The target is a bacterial MarR family protein.

Target sequence: MEPTPTTQRHWTFLSNHGHVLILIAQDSEIRGRDIATKVGITERATQAIIADLVNAGYVERERRGRRNYYQVNLDLPLRHTVEAPHTIGELLKVLGSL

Starting nanobody, numbered sequentially along its chain: QVQLVESGGGLVQAGGSLRLSCAASGRTFRIYNMGWFRQAPGKEREIVGAISRLGLFTYYADSVRGRVTISRDYAQNTVYLQMNSLKPEDTAVYYCAAAEGSLDFDWEQLVNADYWGQGTQVTVSS

Modelled complex:
């Protein structure tokens, strides 16, 4: 990937997986389009991230009609060795998302 | 690829309690959305309740709500159905079911589950 030549590079401390998870923890009935808007990514990218979170066991999703309901598995550890042994629940609590 | 074995059935007096177990085993085991169903003689099989792959969602049929609890033990790959305040109407063969490959907890689709146990008889006498 090429750097953007004329503007300062924007970065955040968390990945978009972290951003999506925060939004889900804050609103278990959040819609995918609202996640996409708030994170600043496409709906397709949003669904891919949600699938990653579900497949890895951080999130479960229940479909009821046209709506999705989410729950977060707070007891799982964070994924990087630098972050061990802390859990996702600890991170979300610090961020005020619980 | 999963085998399901129910246990814990038997004869109990009305008002009593039973705990049913569903042990899951197989060469390749995946965590499934799991359900309990029952079938009384001459009646259609009906859902009793369900639990999601990670246990974060549960569902209970109205006929048993408040009297049953579904739980699971990850170390033993076992799902339980605790039944309290049993009534003669709860008399049935109870079946465990498992559905694979779904990202979503969709308890309505468990009637079409891929895997079923052989069933365990529960008889509630008045």
């Amino acid at each position: 990937m090429e750097p953007t030549p004329t503007t300062q590079r924007h970065w955040t401390f968390l990945s978009n997986h972290g951003h999506v998870l925060i939004l889900i923890a804050q609103d278990s009935e959040i819609r995918g389009r609202d996640i996409a808007t708030k994170v600043g990514i496409t709906e397709r990218a949003t669904q891919a991230i949600i699938a990653d979170l579900v497949n890895a066991g951080y999130v479960e999703r229940e479909r009821r009609g046209r709506r999705n309901y989410y729950q977060v598995n707070l007891d799982l550890p964070l994924r990087h060795t630098v972050e061990a042994p802390h859990t996702i629940g600890e991170l979300l609590k610090v961020l005020g998302s619980l | 690829q999963v085998q399901l074995v129910e246990s814990g059935g038997g004869l109990v007096q009305a008002g009593g309690s039973l705990r049913l177990s569903c042990a899951a085993s197989g060469r390749t085991f995946r965590i499934y959305n799991m359900g309990w169903f029952r079938q009384a003689p001459g009646k259609e099989r009906e859902i009793v309740g369900a639990i999601s792959r990670l246990g974060l969602f549960t569902y209970y049929a109205d006929s048993v709500r408040g009297r049953v609890t579904i739980s699971r033990d990850y170390a033993q790959n076992t799902v339980y159905l605790q039944m309290n305040s049993l009534k003669p109407e709860d008399t049935a063969v109870y079946y465990c079911a498992a559905a694979e490959g779904s990202l979503d907890f969709d308890w309505e689709q468990l009637v079409n589950a891929d895997y079923w146990g052989q069933g365990t008889q529960v008889t509630v006498s008045s």

All structures and binding outcomes described here are computed, and none has been measured.

Trial 1 makes Asp104Asn + Phe105Asn in the nanobody's CDR3, and the pair is predicted to impair binding severely. In the starting design, our reference, Asp104 forms salt bridges with the target's Arg61 and Arg63. Phe105 lies against target Glu62 and makes a backbone-to-backbone hydrogen bond with Arg61. The variant cannot be placed reliably, so its contacts are unknown. Removing a charge and an aromatic ring together may leave too little to hold this strand.

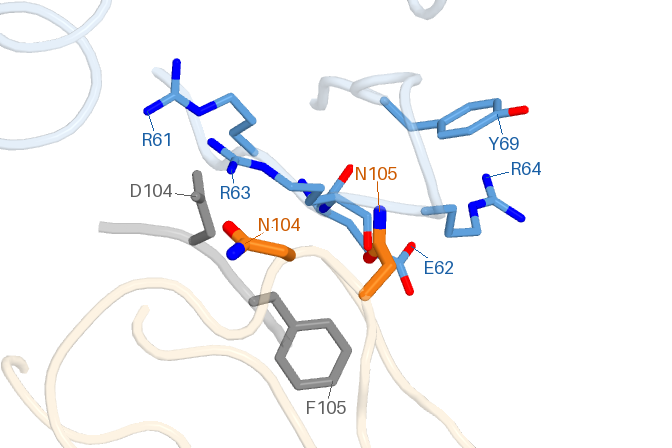
Asp104Asn + Phe105Asn, overlaid on the reference pose near Arg61, Glu62 and Arg63, with old side chains in gray, new ones in orange and target residues in blue. Each close-up shows one of several predicted models, with close polar atoms joined by dashes; the text follows the consensus of the predictions, so the two can differ.

Trial 2, Phe57Trp + Leu103Asn, comes out far behind in the prediction. The binder's Phe57, in CDR2, rests across the target's strand residues Glu60, Arg61, Glu62, Tyr69, Tyr70 and Gln71, while Leu103 in CDR3 meets Val54 on a target helix. No dependable binding mode emerges. Tryptophan may be too large for the first site, and polar asparagine is a poor partner for valine, but the two effects cannot be separated.

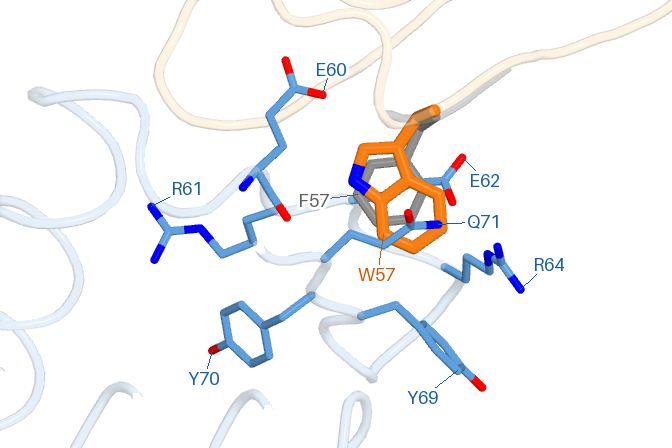
Phe57Trp with target residues Glu60 to Glu62 and Tyr69 to Gln71.

In trial 3, Leu103Ala + Asp104Gln gives a poorer predicted binder, whose position on the target is uncertain. Alanine has little reach toward target Val54, and neutral glutamine cannot reproduce the salt bridges to Arg61 and Arg63. Plausibly, the loop gives up contacts and gains nothing in exchange.

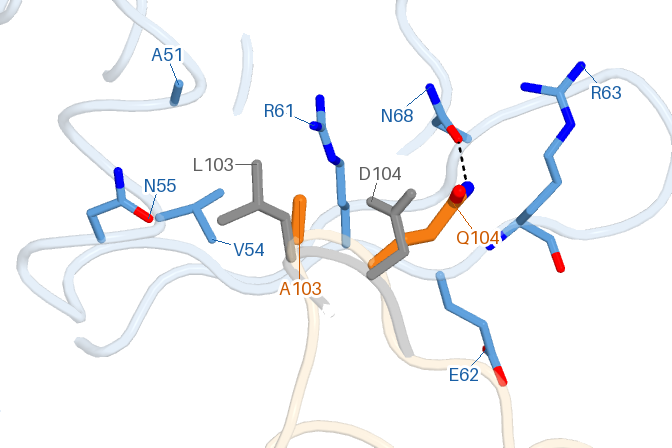
Leu103Ala + Asp104Gln near the target's Val54, Arg61 and Arg63.

Trial 4 tests Leu56Phe alone, which is predicted to impair binding strongly. Leu56 in CDR2 hydrogen-bonds through its backbone to target Glu60 and nestles against Glu60, Gln71, Val72 and Asn73. Phenylalanine keeps the hydrophobic character in a larger, flatter shape. With no trustworthy model of the new complex, the contacts do not explain why it fares badly in this background.

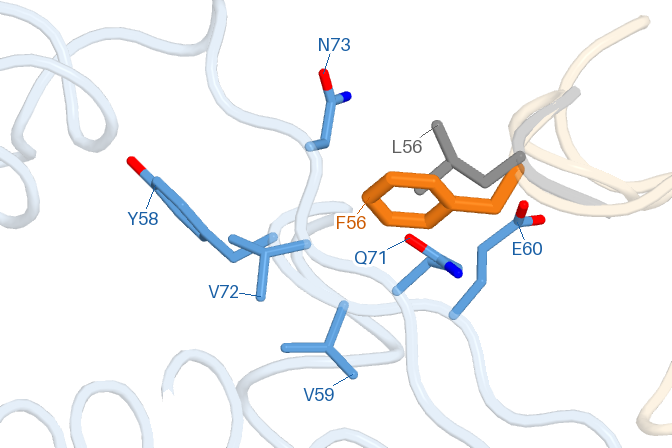
Leu56Phe, overlaid on the reference pose beside target Glu60, Gln71, Val72 and Asn73.

Ser52Thr + Phe57Leu, in trial 5, comes out behind in the prediction. The binder's Ser52, also in CDR2, hydrogen-bonds to target Glu60. Threonine retains the hydroxyl but adds a methyl group that could crowd it, and leucine offers the strands less flat surface than Phe57 does. The variant's placement is unresolved, and either mutation could be responsible.

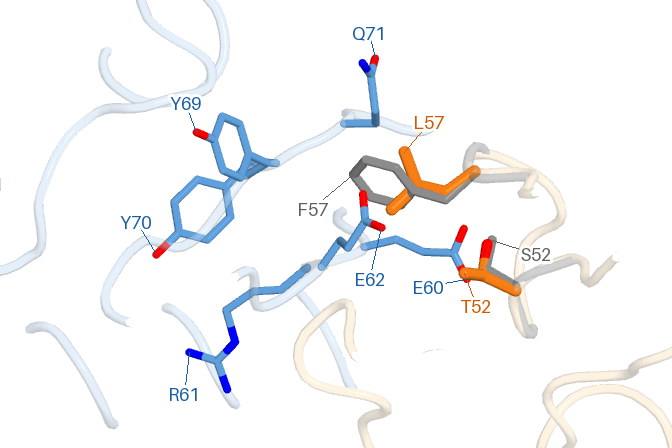
Ser52Thr + Phe57Leu, overlaid on the reference pose near target Glu60, Glu62, Tyr69 and Gln71.

Trial 6 introduces Leu103Trp, and the result is a poorer predicted binder. Leucine's contact with target Val54 is hydrophobic, and tryptophan could in principle supply the same chemistry, yet no convincing complex forms. This suggests that shape matters beside the helix and that a bulky double ring fits poorly.

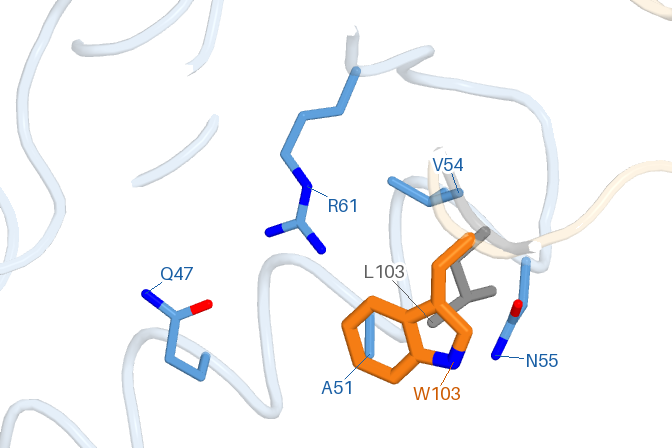
Leu103Trp near the target's Ala51, Val54, Asn55 and Arg61.

Trial 7, Ser102Gly, is predicted to improve binding. Ser102 in CDR3 has no lasting contact with the target, and glycine only grazes Val54. The more telling change is next door, where the binder's Leu103 now reaches target Ala51 as well as Val54. Glycine allows backbone angles that other residues disfavor, so it may let the loop settle against the helix. This variant becomes the reference.

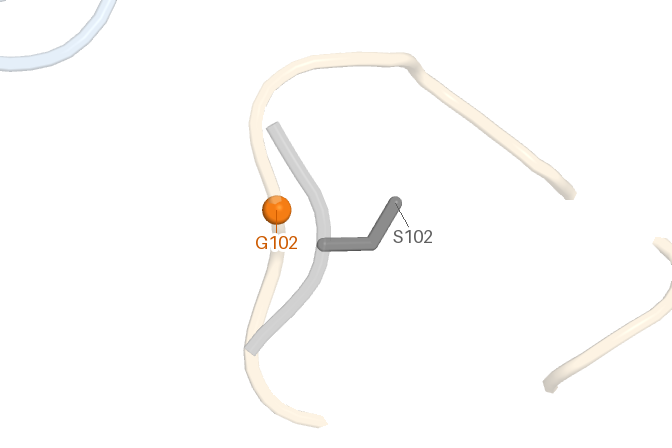
Ser102Gly, with no target residue near enough to be drawn.

With Ser52Thr + Leu103Phe, trial 8 falls far behind in the prediction and yields no reliable bound arrangement. At stake are Ser52's hydrogen bond to target Glu60 and Leu103's fit against Ala51 and Val54. A rigid ring may suit the helix less well than leucine, as trial 6 hints. However, threonine has now appeared in two poorer variants and may share the blame.

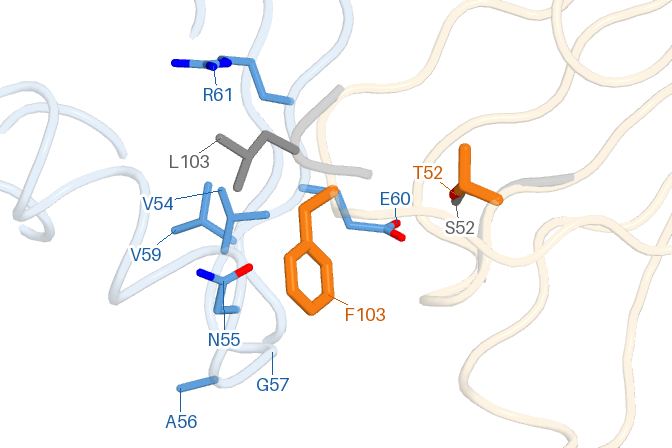
Ser52Thr + Leu103Phe, overlaid on the reference pose near target Val54, Asn55 and Glu60.

Trial 9, Ser52Lys, produces a much poorer predicted binder. On charge alone, lysine looks like a good partner for target Glu60, but the model cannot settle on a complex. Serine makes its hydrogen bond at short range, where the backbone of CDR2 also gathers around Glu60. A long side chain probably has no room there, whatever its charge.

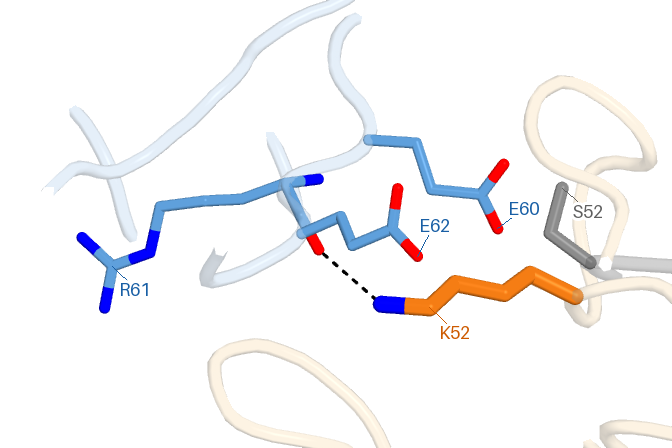
Ser52Lys beside the target's Glu60, Arg61 and Glu62.

In trial 10, Arg53Lys + Leu56Asp is predicted to impair binding greatly. In the current reference, Arg53 of CDR2 hydrogen-bonds to the backbone of target Val54, and its own backbone bonds to Glu60. Leu56 sits against Glu60, Gln71 and Asn73. The new contacts cannot be read with confidence. Lysine lacks arginine's reach and hydrogen-bonding geometry, while aspartate would put a negative charge beside Glu60, so both are plausible liabilities.

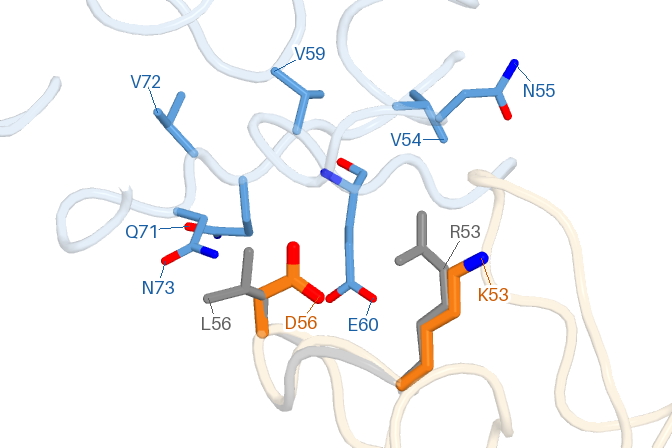
Arg53Lys + Leu56Asp, overlaid on the reference pose near target Val54, Glu60, Gln71 and Asn73.

Trial 11 combines Ser52Asn + Arg53Glu and comes out far behind in the prediction, with no well-defined docking. Asparagine can hydrogen-bond but is larger than the serine that meets target Glu60. Glutamate cannot donate a hydrogen bond to the backbone of Val54, and it brings another acid near Glu60. The pair probably disturbs the polar network of CDR2.

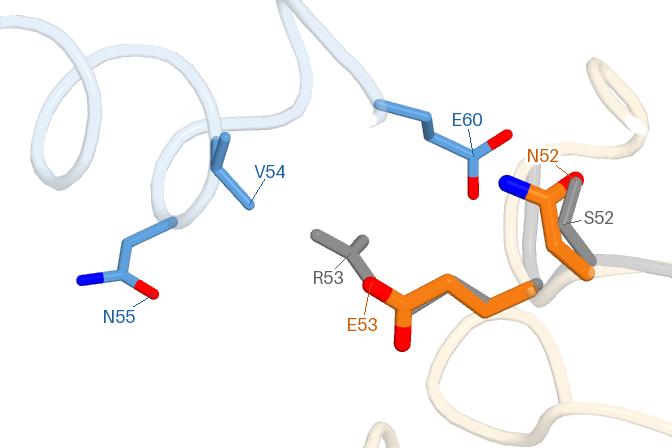
Ser52Asn + Arg53Glu, overlaid on the reference pose near target Val54, Asn55 and Glu60.

Leu54Ile + Phe57Asp, in trial 12, is a far poorer predicted binder. The binder's Leu54, in CDR2, lies against the target's loop residue Gly57 and against Glu60, to which its backbone also hydrogen-bonds. Isoleucine moves the branch point closer to that backbone. Aspartate replaces Phe57's broad ring with a small charge near target Glu60 and Glu62, which looks the harsher change, though the variant has no credible placement to confirm this.

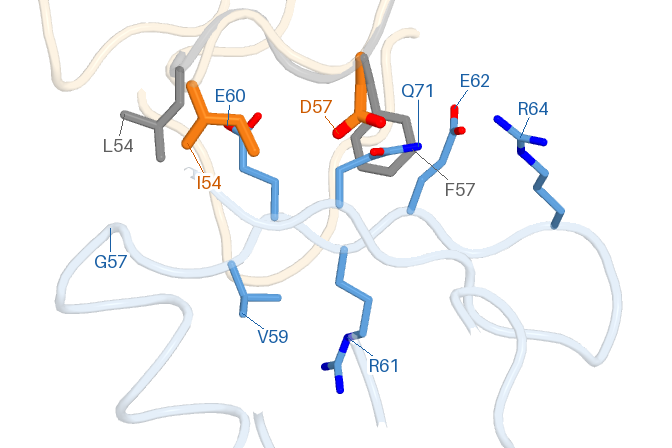
Leu54Ile + Phe57Asp, overlaid on the reference pose near target Gly57, Glu60, Glu62 and Gln71.

Trial 13 makes Leu56Phe + Asp104Tyr, which comes out ahead in the prediction. Phe56 keeps the backbone hydrogen bond to target Glu60 and the contacts with Glu60, Gln71 and Asn73, and it adds Val72, which leucine no longer touches in the reference. Asp104's remaining salt bridge, to Arg61, is lost. In its place, Tyr104 hydrogen-bonds to Arg61 and spreads over Arg61, Glu62, Arg63 and Asn68. The binder's Leu103 also gains a backbone hydrogen bond to Arg61.

An aromatic ring can lie along arginine side chains, so wider coverage may outweigh the lost charge pairing. Recall that Leu56Phe alone is strongly unfavorable in trial 4. Either its effect depends on Gly102 or Tyr104, or the tyrosine more than pays for it. Both mutations pass into the new reference.

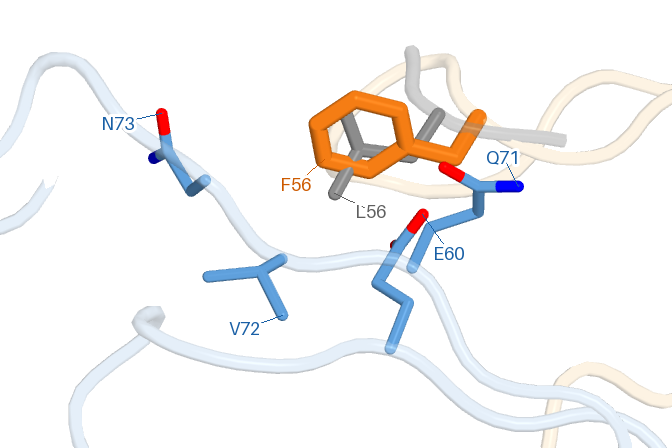
Leu56Phe with the target's Glu60, Gln71, Val72 and Asn73.

Trial 14, Arg53Tyr + Phe57Val, is predicted to impair binding sharply and leaves the binding mode in doubt. Tyrosine is unlikely to reproduce arginine's hydrogen bond to the backbone of target Val54, and valine is probably too small to span the strands as Phe57 does. As with the other substitutions for Phe57, a second mutation prevents us from assigning the loss.

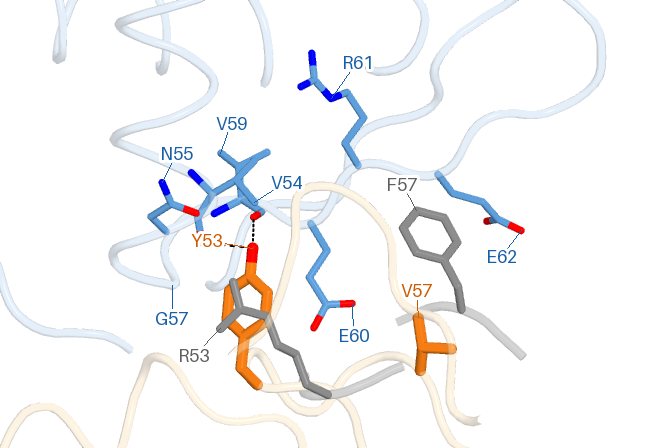
Arg53Tyr + Phe57Val near the target's Val54, Glu60, Arg61 and Glu62.

In trial 15, Arg53Gln alone lands far behind in the prediction. Here the new contacts can be read. Gln53 retains the backbone hydrogen bond to target Glu60, but the bond to the backbone of Val54 disappears. This points to the arginine side chain itself, whose length and charged tip seem suited to reaching the helix. Lysine, glutamate and tyrosine at this position all fit that reading.

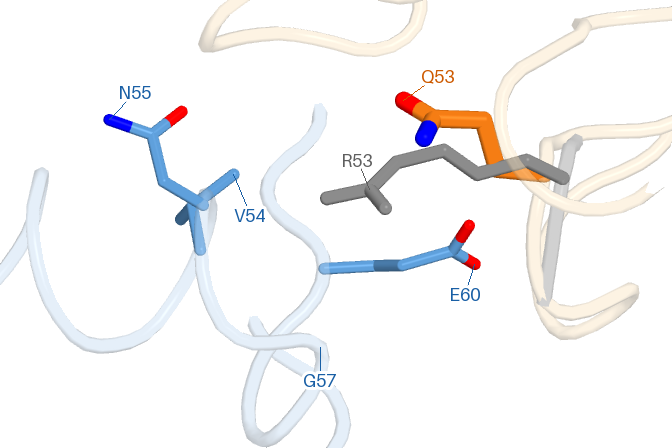
Arg53Gln near the target's Val54, Asn55, Gly57 and Glu60.

Trial 16, Phe56Arg + Tyr104Thr, gives a much poorer predicted binder that cannot be positioned with any certainty. Both rings introduced in trial 13 are removed. Arginine puts a flexible, charged chain where Phe56 meets target Gln71, Val72 and Asn73, and threonine keeps a hydroxyl without tyrosine's reach across Arg61 to Arg63. Lost packing at either site could account for the result.

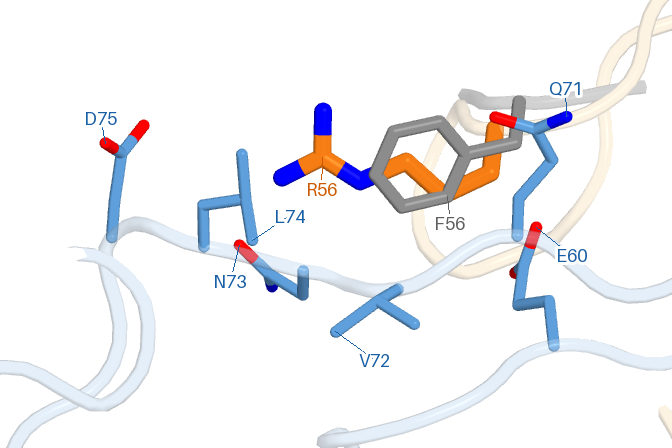
Phe56Arg near the target's Glu60, Gln71, Val72 and Asn73.

Asn33Asp + Gly101Ser, in trial 17, is predicted to improve binding. Neither Asn33 in CDR1 nor Gly101 in CDR3 touches the target consistently, and Ser101 does not either. Asp33 comes near the like-charged target Glu60, which would normally be unfavorable. The contacts therefore do not explain the gain. An effect on loop shape is possible, but neither mutation can be credited individually. Both are carried into the reference.

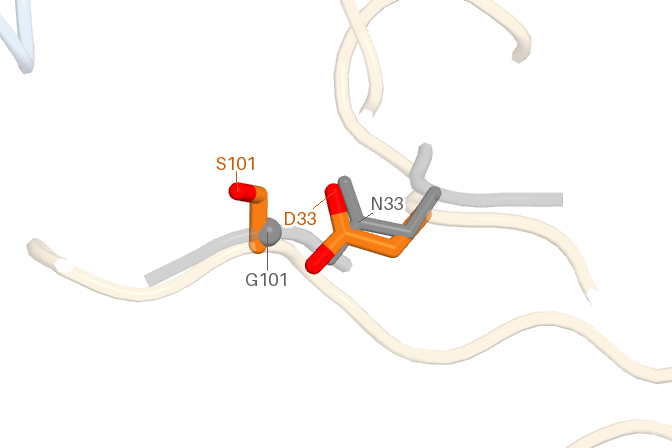
Asn33Asp + Gly101Ser, with no target residue close enough to appear.

Trial 18 makes Leu54Val + Phe105Tyr, which trails far behind in the prediction and has no dependable bound structure. Valine is shorter than the leucine that meets target Gly57 and Glu60, and like isoleucine it branches next to the backbone, which may disturb the hydrogen bond to Glu60. Phe105 now contributes through its backbone pairing with Arg61, so the contacts give no clear reason why an added hydroxyl would matter.

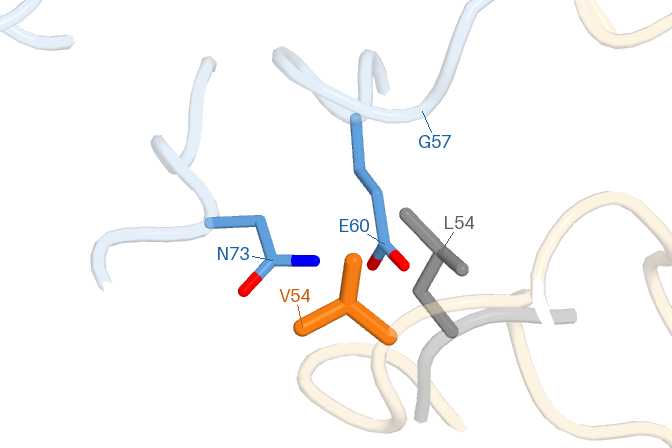
Leu54Val near the target's Gly57, Glu60 and Asn73.

The best design overall is the reference from trial 17, carrying Asn33Asp + Leu56Phe + Gly101Ser + Ser102Gly + Asp104Tyr. It is a far better predicted binder than the starting nanobody, although its modelled interface is only moderately certain.

Final sequence: QVQLVESGGGLVQAGGSLRLSCAASGRTFRIYDMGWFRQAPGKEREIVGAISRLGFFTYYADSVRGRVTISRDYAQNTVYLQMNSLKPEDTAVYYCAAAESGLYFDWEQLVNADYWGQGTQVTVSS

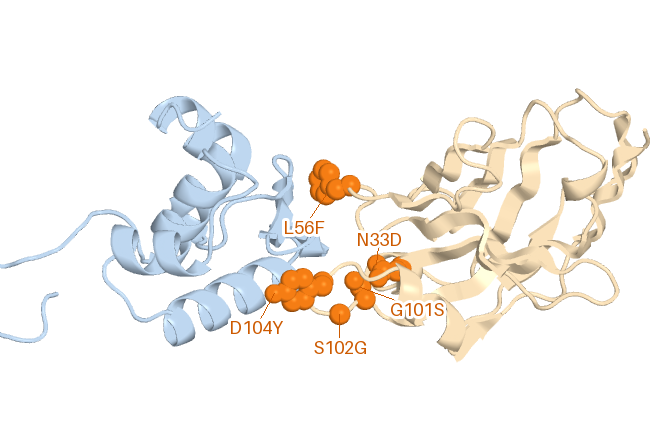
The whole final complex, with the target in pale blue, the binder in pale orange and the side chains that differ from the start as orange spheres.

The predictions favor a binder that surrounds target Glu60 with CDR2 and pairs CDR3 with the strand at Arg61. In CDR2, they favor a small serine at position 52 to hydrogen-bond to Glu60, and arginine at 53 to reach the backbone of target Val54. Both preferences are supported by single mutations. Leucine at 54 and phenylalanine at 57 supply packing and are best retained, although their replacements are tested only in pairs. Position 56 appears to want a hydrophobic side chain, with phenylalanine succeeding only alongside Gly102 and Tyr104.

In CDR3, the predictions favor glycine at 102, leucine at 103 against target Ala51 and Val54, tyrosine at 104 across the arginine-bearing strand, and phenylalanine at 105, whose backbone pairs with Arg61. Asp33 and Ser101 are favored together, for reasons that remain unclear. The changes to avoid are larger side chains at 52, substitutes for Arg53, charged residues at 56 or 57, and rings or smaller residues at 103. On this surface, close fit and preserved backbone hydrogen bonds appear to be better guides to predicted binding than matching charges alone.